Designing a minibinder for a bacterial HPA2-related acetyltransferase

The target was a bacterial protein annotated as histone acetyltransferase HPA2 or a related acetyltransferase.

Target sequence: MTESVTISYLEMHNPNELLLKPCNDPDFTIKEAEIKQWQINKCFYQAVGGDWRWRDRLGWTDAEWMQYAEADNLRTFIAYKGGTPAGYYELQKTEDRAVEIKCLGLLPKFIGKGYGRELIRHAIRSGWDWDARRVWLNTCTNDHPNALRTYLATGLKLYKQEQKCSK

Starting binder: QELTEEQIDQRAENARVIAEQFPEESGFFAELLEEHGPEEFREIVAEELRTDPDFFEKIADLMQ

All the structures and binding effects described here came from computation, and none was measured.

Round one tried Ile18Lys/Phe22Gln on the starting binder, our first parent. Ile18 had rested against the target's Arg149 and Leu152, and Phe22 against its Leu148 and Arg149. The variant came out behind in the prediction and could not be placed reliably on the target. Polar side chains probably covered those leucines poorly, and the lysine may also have been repelled by Arg149.

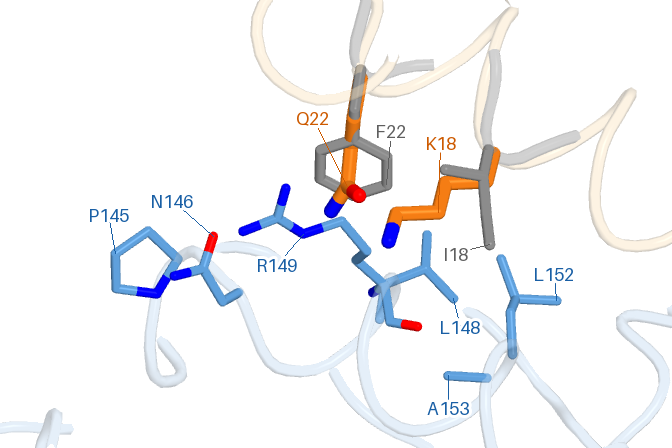
Ile18Lys/Phe22Gln is overlaid on the parent's pose near target Leu148, Arg149 and Leu152, with old side chains gray, new ones orange and target residues blue. Here and below, any dashes link polar atoms that lie close in one sampled model; some don't hold up in repeat predictions, and the text doesn't count them.

Round two was Arg11Thr/Asn14Lys. Arg11 had leaned on the target's Leu19, while Asn14 had touched target Leu152 and hydrogen-bonded to the backbone of Leu152 and Leu156. The prediction put this pair behind the parent, with no dependable binding position. Asparagine's short amide can both donate and accept hydrogen bonds, a role that a long, charged lysine probably could not fill.

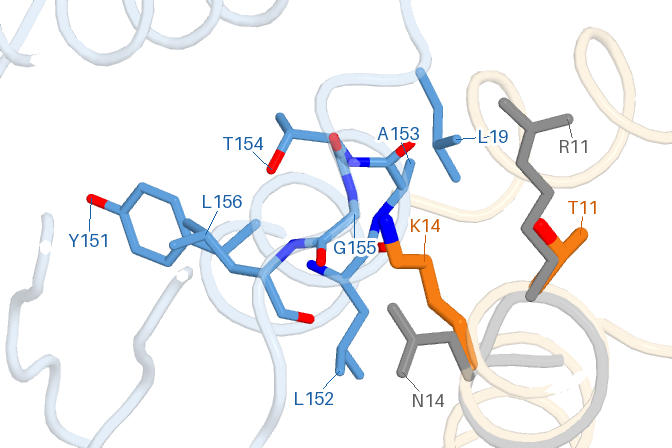
Arg11Thr/Asn14Lys is overlaid on the parent's pose near target Leu19, Leu152 and Leu156.

In round three, Arg11Pro/Asn14Ser replaced the same Leu19 contact and the same backbone-bonding amide. This variant also came out behind in the prediction, its placement uncertain. Proline tends to disrupt a helix, and serine may have been too short to reach the target's backbone.

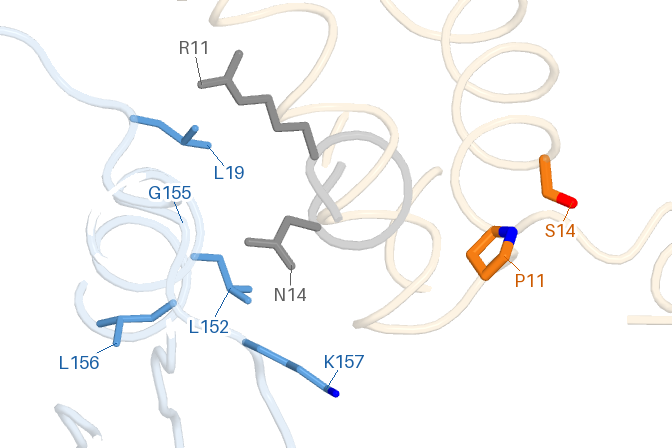
Arg11Pro/Asn14Ser is overlaid on the parent's pose near target Leu19, Leu152 and Leu156.

Round four tested Ile18Leu/Glu25Asp. Both original residues had touched the target's Arg149, and Ile18 had also met its Leu152. In the prediction, the variant fell behind, and no trustworthy pose emerged. Both edits preserved the chemical class, so shape or reach may have mattered: leucine branches differently from isoleucine, and aspartate is shorter than glutamate.

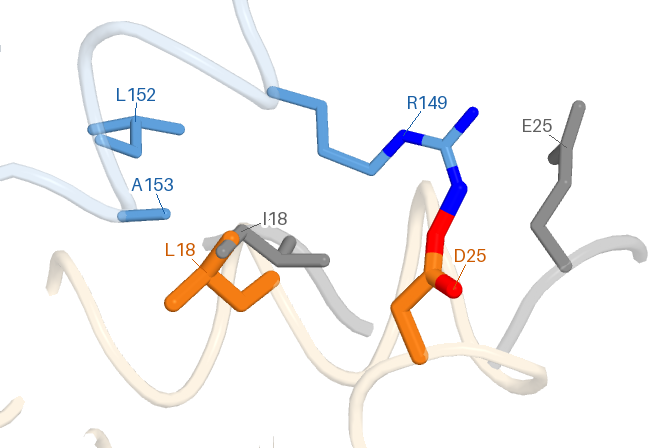
Ile18Leu/Glu25Asp is shown with target Arg149, Leu152 and Ala153.

Round five brought Glu6Ile/Gln10Thr, in the binder's first helix. Glu6 had sat close to the like charge of target Glu17, and Gln10 had lain against target Lys157. The pair came out far ahead in the prediction and became the parent. Ile6 now rested on Glu17, and Thr10 on Gly155 and Lys157. Elsewhere, binder Glu25 formed a salt bridge with target Arg149, Gln7 reached target Leu19 and Val17 reached target Leu158, while the binder's Phe22, Phe56 and Met63 gave up some contacts. Relief of charge repulsion was a plausible reason, though the compact threonine may have helped the helix settle too.

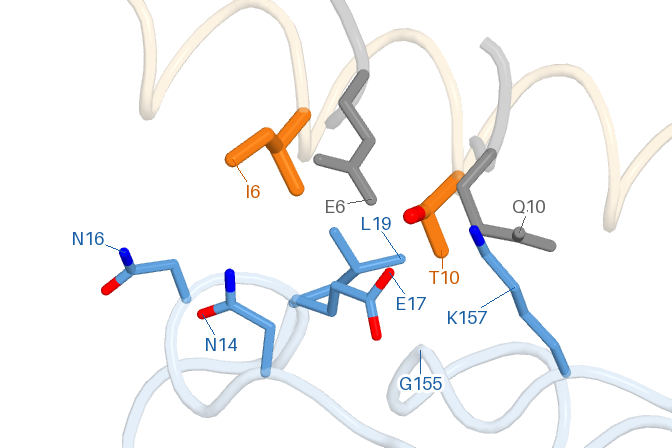
Glu6Ile/Gln10Thr is shown with target Glu17, Gly155 and Lys157.

Round six applied Arg11Gln/Asn14Leu to this new parent, in which Arg11 still lay on target Leu19 and Asn14 still bonded to the backbone of target Leu152 and Leu156. The result was far behind in the prediction. The binder moved to a different pose, with Leu14 against the target's Cys43, Phe44 and Leu107, and Gln11 just grazing its Ala47 and Pro108. Leucine's side chain cannot form hydrogen bonds, so the original site had probably lost an anchor.

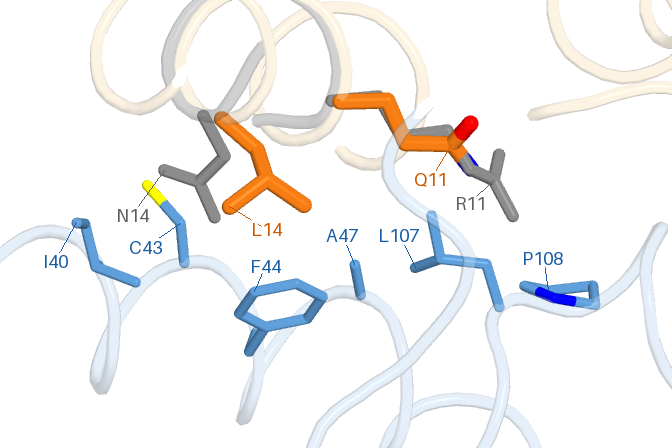
Arg11Gln/Asn14Leu is shown near target Cys43, Phe44, Ala47 and Leu107, with the old binder overlaid on the new pose.

Round seven changed the binder's tail with Met63Glu/Gln64Tyr. Met63 had touched the target's Ala153, and Gln64 its Arg117. The prediction left the variant behind the parent. The pose shifted, and Tyr64 made backbone hydrogen bonds with target Gly114, Tyr115 and Gly116 while nestling against Ile120, His144 and their neighbours. Glu63 only brushed the target. The new contacts apparently failed to repay the losses, which included binder Glu25's salt bridge and the packing of Ile6 on target Glu17.

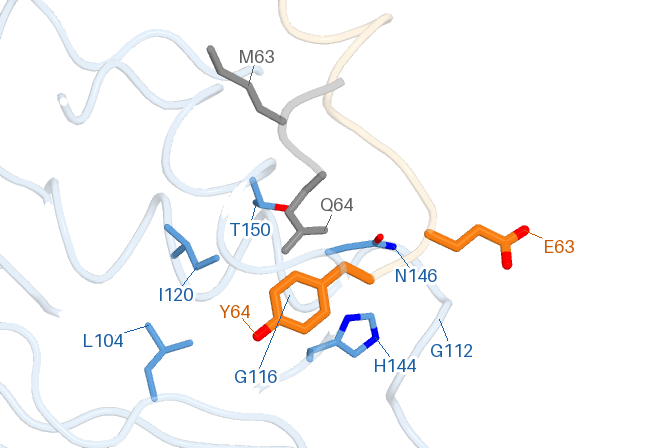
Met63Glu/Gln64Tyr is shown near target Gly112, Gly116, Ile120 and His144, with the old binder overlaid on the new pose.

For round eight, the edits were Arg11Gln/Glu25Leu. Arg11 had been in contact with target Leu19, and Glu25 had paired with target Arg149. This design came out behind in the prediction. In a shifted pose, Gln11 still met Leu19, while Leu25 lay against target Leu148 and binder Gln21 lost its hydrogen bond to target Gln161. Nonpolar contact seemed a poor substitute for the charge pair, although the glutamine could have contributed.

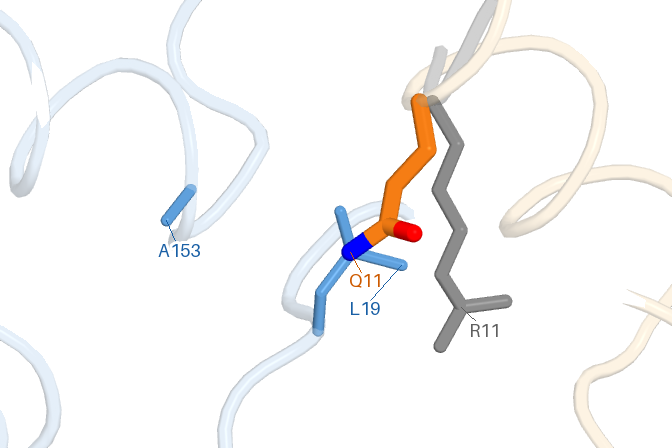
Arg11Gln is shown with target Leu19 and Ala153.

Round nine combined Asn14Pro/Met63Phe, replacing the amide bonded to the target's backbone and the methionine on target Ala153. The prediction placed it far behind, without a credible pose. Proline would be expected both to remove those hydrogen bonds and to strain the helix, and any effect of the bulky phenylalanine could not be separated from that.

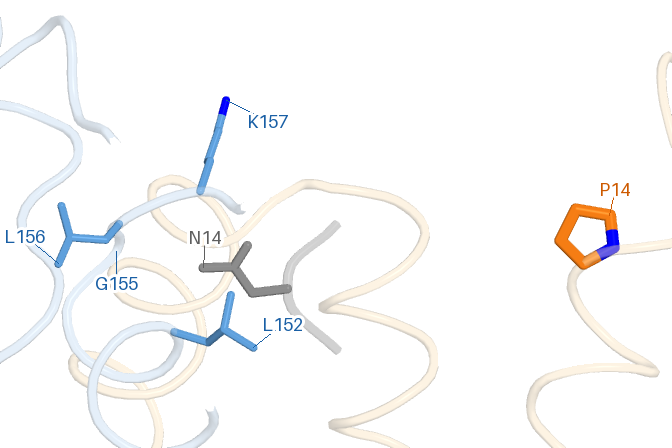
Asn14Pro is overlaid on the parent's pose near target Leu152, Gly155 and Leu156.

Round ten was Leu3Tyr/Glu25Asp. Leu3 had made no lasting contact with the target, and Glu25 had held the salt bridge to target Arg149. The variant landed far behind in the prediction. Yet Asp25 kept the bridge and Tyr3 stayed clear of the target, so the contacts did not explain the drop.

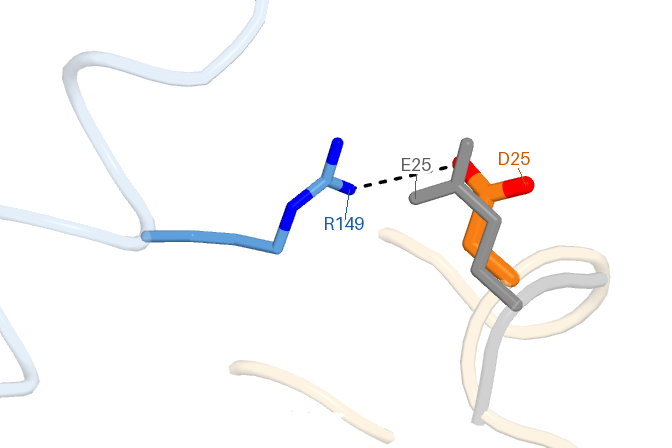
Glu25Asp is shown with target Arg149.

Round eleven tried Arg11Met/Glu34Gln. Arg11 had rested on target Leu19, whereas Glu34, in the binder's second helix, had no regular contact with the target. In the prediction, this pair came out far ahead, and it was carried forward as the parent. Met11 kept the Leu19 contact, Gln34 remained off the interface, and the backbone of binder Leu62 gained a hydrogen bond to target Arg149. Methionine probably suited the leucine by offering length without charge, but the credit belonged to the two edits together.

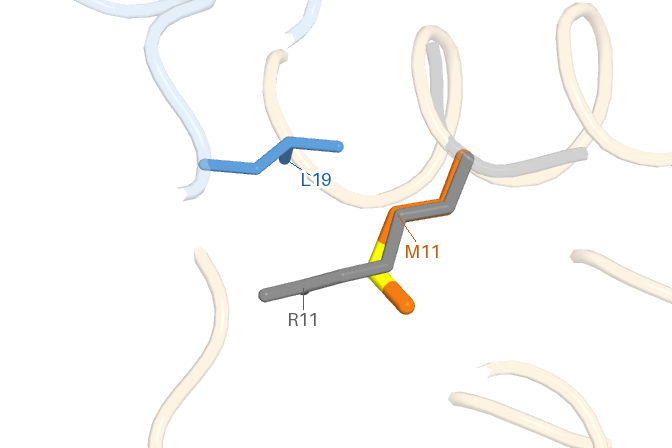
Arg11Met is shown with target Leu19.

Round twelve introduced Val17Ser/Met63Leu. Val17 had sat against the target's Leu152 and Leu158. Met63 had touched target Ala153 and, in this parent, bonded through its backbone to target Arg117. The edits came out behind in the prediction. Leu63 preserved the methionine's contacts, but Ser17 retained only Leu152. Binder Gln21 picked up target Leu148 and Leu158, and Gln7 lost a hydrogen bond to the backbone of target Leu18. A small polar serine probably suited the leucine patch less well than valine.

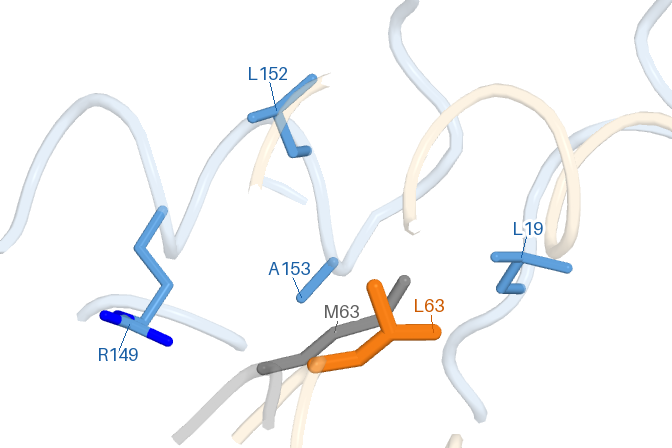
Met63Leu is shown with target Arg149, Leu152 and Ala153.

Round thirteen paired Glu20Gln/Met63Leu. Glu20 had no persistent partner on the target, while Met63 had its contacts with target Arg117 and Ala153. Again the prediction put the variant behind. The contacts at both positions were unchanged and offered no explanation. Leu63 was common to this round and the one before, so it might have carried a cost in each.

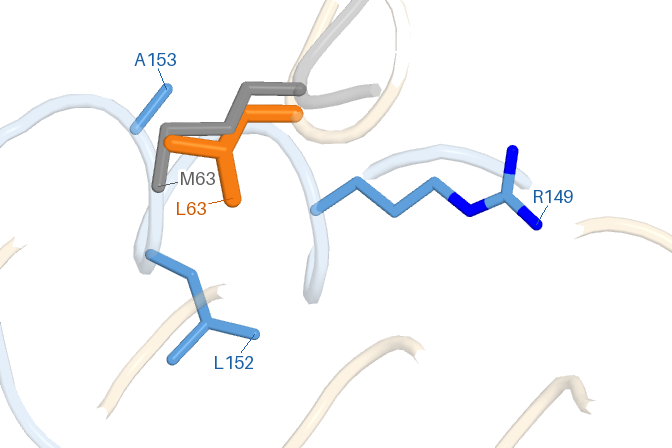
Met63Leu is shown beside target Arg149, Leu152 and Ala153.

In round fourteen came Ile6Phe/Gln64Asp. Ile6 had lain against the target's Asn16 and Glu17, and Gln64 had only skimmed its Arg117 and Arg149. The variant came out far behind in the prediction. Phe6 touched the same residues as the isoleucine, and Asp64 even added a salt bridge with Arg117. The contacts left the loss unexplained, though the larger ring may have fitted less comfortably.

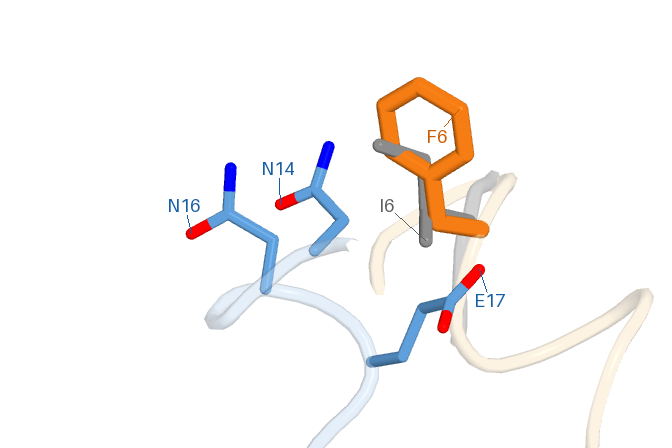
Ile6Phe is shown with target Asn14, Asn16 and Glu17.

Round fifteen tested Asn14Arg/Ile18Met. Both old residues had touched target Leu152, with Asn14 also making its backbone hydrogen bonds and Ile18 meeting target Arg149. The prediction set this design far behind and gave it no reliable placement. Arginine was probably too long for the asparagine's niche, and flexible methionine may not have reproduced the branched shape of isoleucine.

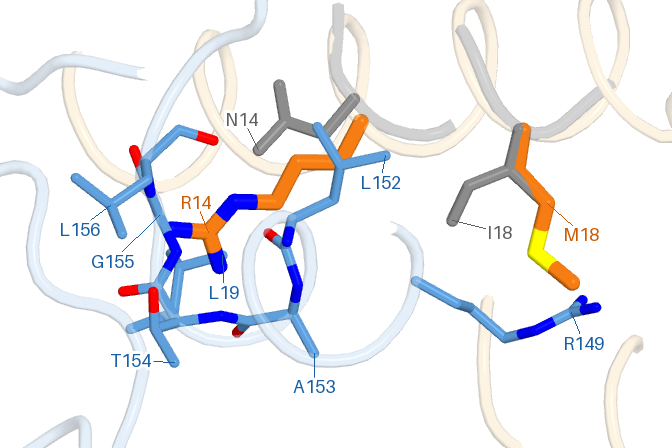
Asn14Arg/Ile18Met is overlaid on the parent's pose near target Arg149, Leu152 and Leu156.

Round sixteen made Glu25Gln/Leu62Val. Both positions had engaged target Arg149, Glu25 by its salt bridge and Leu62 by its backbone. The pair finished far behind in the prediction. Val62 kept the backbone bond, but Gln25 scarcely reached the arginine, and the binder's Ile6, Gln7 and Val17 each lost contact with part of the target. Because glutamine is about the size of glutamate, the missing charge was a likely factor, though valine is also less at home in a helix than leucine.

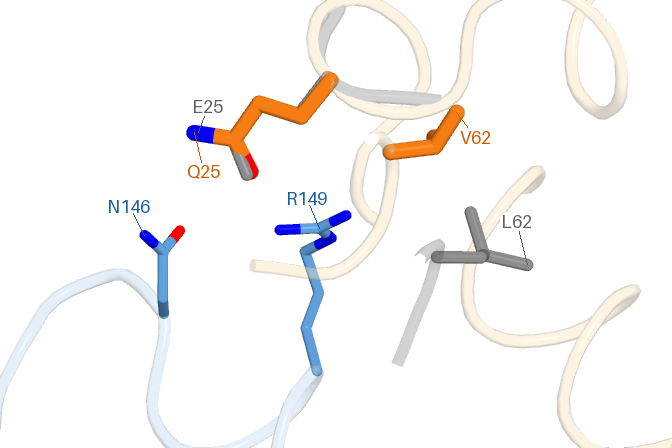
Glu25Gln/Leu62Val is shown near target Asn146 and Arg149, with the old binder overlaid on the new pose.

Round seventeen was Asn14Asp/Glu25Ile, at the residue bonded to the backbone of target Leu152 and Leu156 and the one paired with target Arg149. It came out far behind in the prediction, with its position on the target unresolved. Aspartate resembles asparagine in shape but normally cannot donate a side-chain hydrogen bond, and isoleucine cannot form a salt bridge, so both attachments were probably compromised.

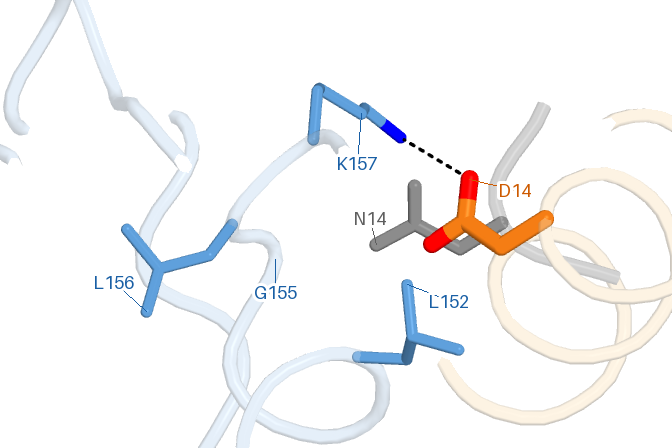
Asn14Asp is shown with target Leu152, Gly155 and Leu156.

Round eighteen tried Asn14Leu/Phe22Leu. Asn14 had bonded to the target's backbone, and Phe22 had covered target Leu148 and Arg149. In the prediction, the variant trailed far behind, and no convincing pose was found. As in round six, leucine could not supply the amide's hydrogen bonds, and at position 22 it presumably offered less surface than the ring.

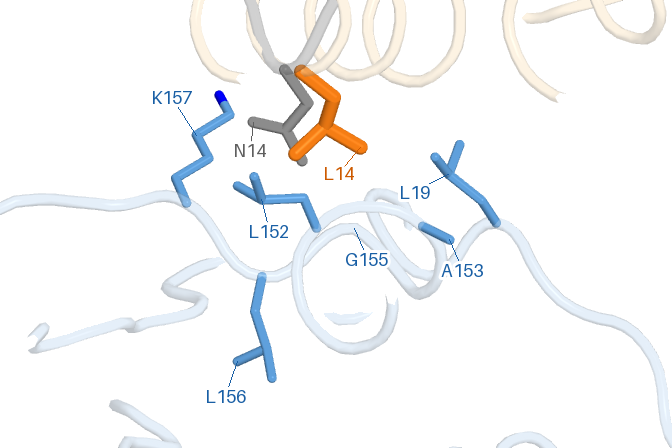
Asn14Leu is overlaid on the parent's pose near target Leu152, Leu156 and Lys157.

Round nineteen tested Gln1Leu/Gln21Asn. Gln1 had made only glancing contact with target Lys21, and binder Gln21 had hydrogen-bonded to target Gln161. The prediction had this variant behind the parent. Leu1 remained just as peripheral, while Asn21 lay against target Leu148 and no longer made the hydrogen bond. The shorter amide probably could not span the gap.

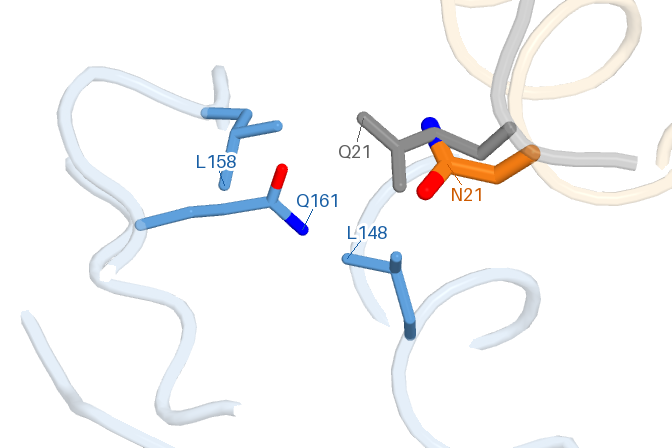
Gln21Asn is shown with target Leu148, Leu158 and Gln161.

The best design overall was the parent from round eleven, carrying Glu6Ile/Gln10Thr/Arg11Met/Glu34Gln. It came out far ahead of the starting binder in the prediction, with a confidently modelled interface.

Final binder: QELTEIQIDTMAENARVIAEQFPEESGFFAELLQEHGPEEFREIVAEELRTDPDFFEKIADLMQ

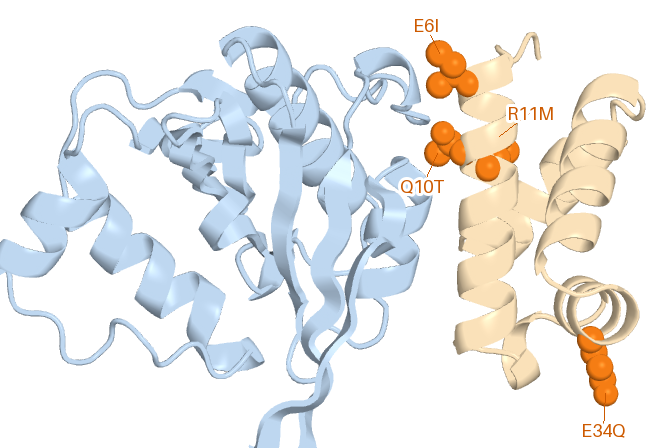
The whole final complex is shown with the target pale blue, the binder pale orange and the side chains that differ from the start as orange spheres.

What, then, did this target want? Every round changed two residues, so the preferences at single positions remained inferences. The predictions favored a binder whose first helix carried most of the interface, centred on Asn14, a short, neutral amide bonded to the backbone of target Leu152 and Leu156. Every variant that replaced it fell behind and lost the pose. Beside it, they favored nonpolar Val17, Ile18 and Phe22 over the target's Leu148, Leu152 and Leu158 and the stem of Arg149.

Toward the start of the helix, the predictions favored an uncharged isoleucine at position 6 beside target Glu17, a compact threonine at 10 against target Gly155 and Lys157, and methionine at 11 on target Leu19. Among the polar contacts, they favored the charge of Glu25 for target Arg149 and the reach of Gln21 for target Gln161, with Gln7 bonding to the target's backbone and the backbone of Leu62 and Met63 meeting target Arg149 and Arg117.

The predictions counted against an acid facing target Glu17, polar residues on the leucine patch, proline in the first helix, and neutralizing or shortening Glu25. Nor did they reward new contacts at the binder's tail when those came with a shifted pose or with other changes that offset them.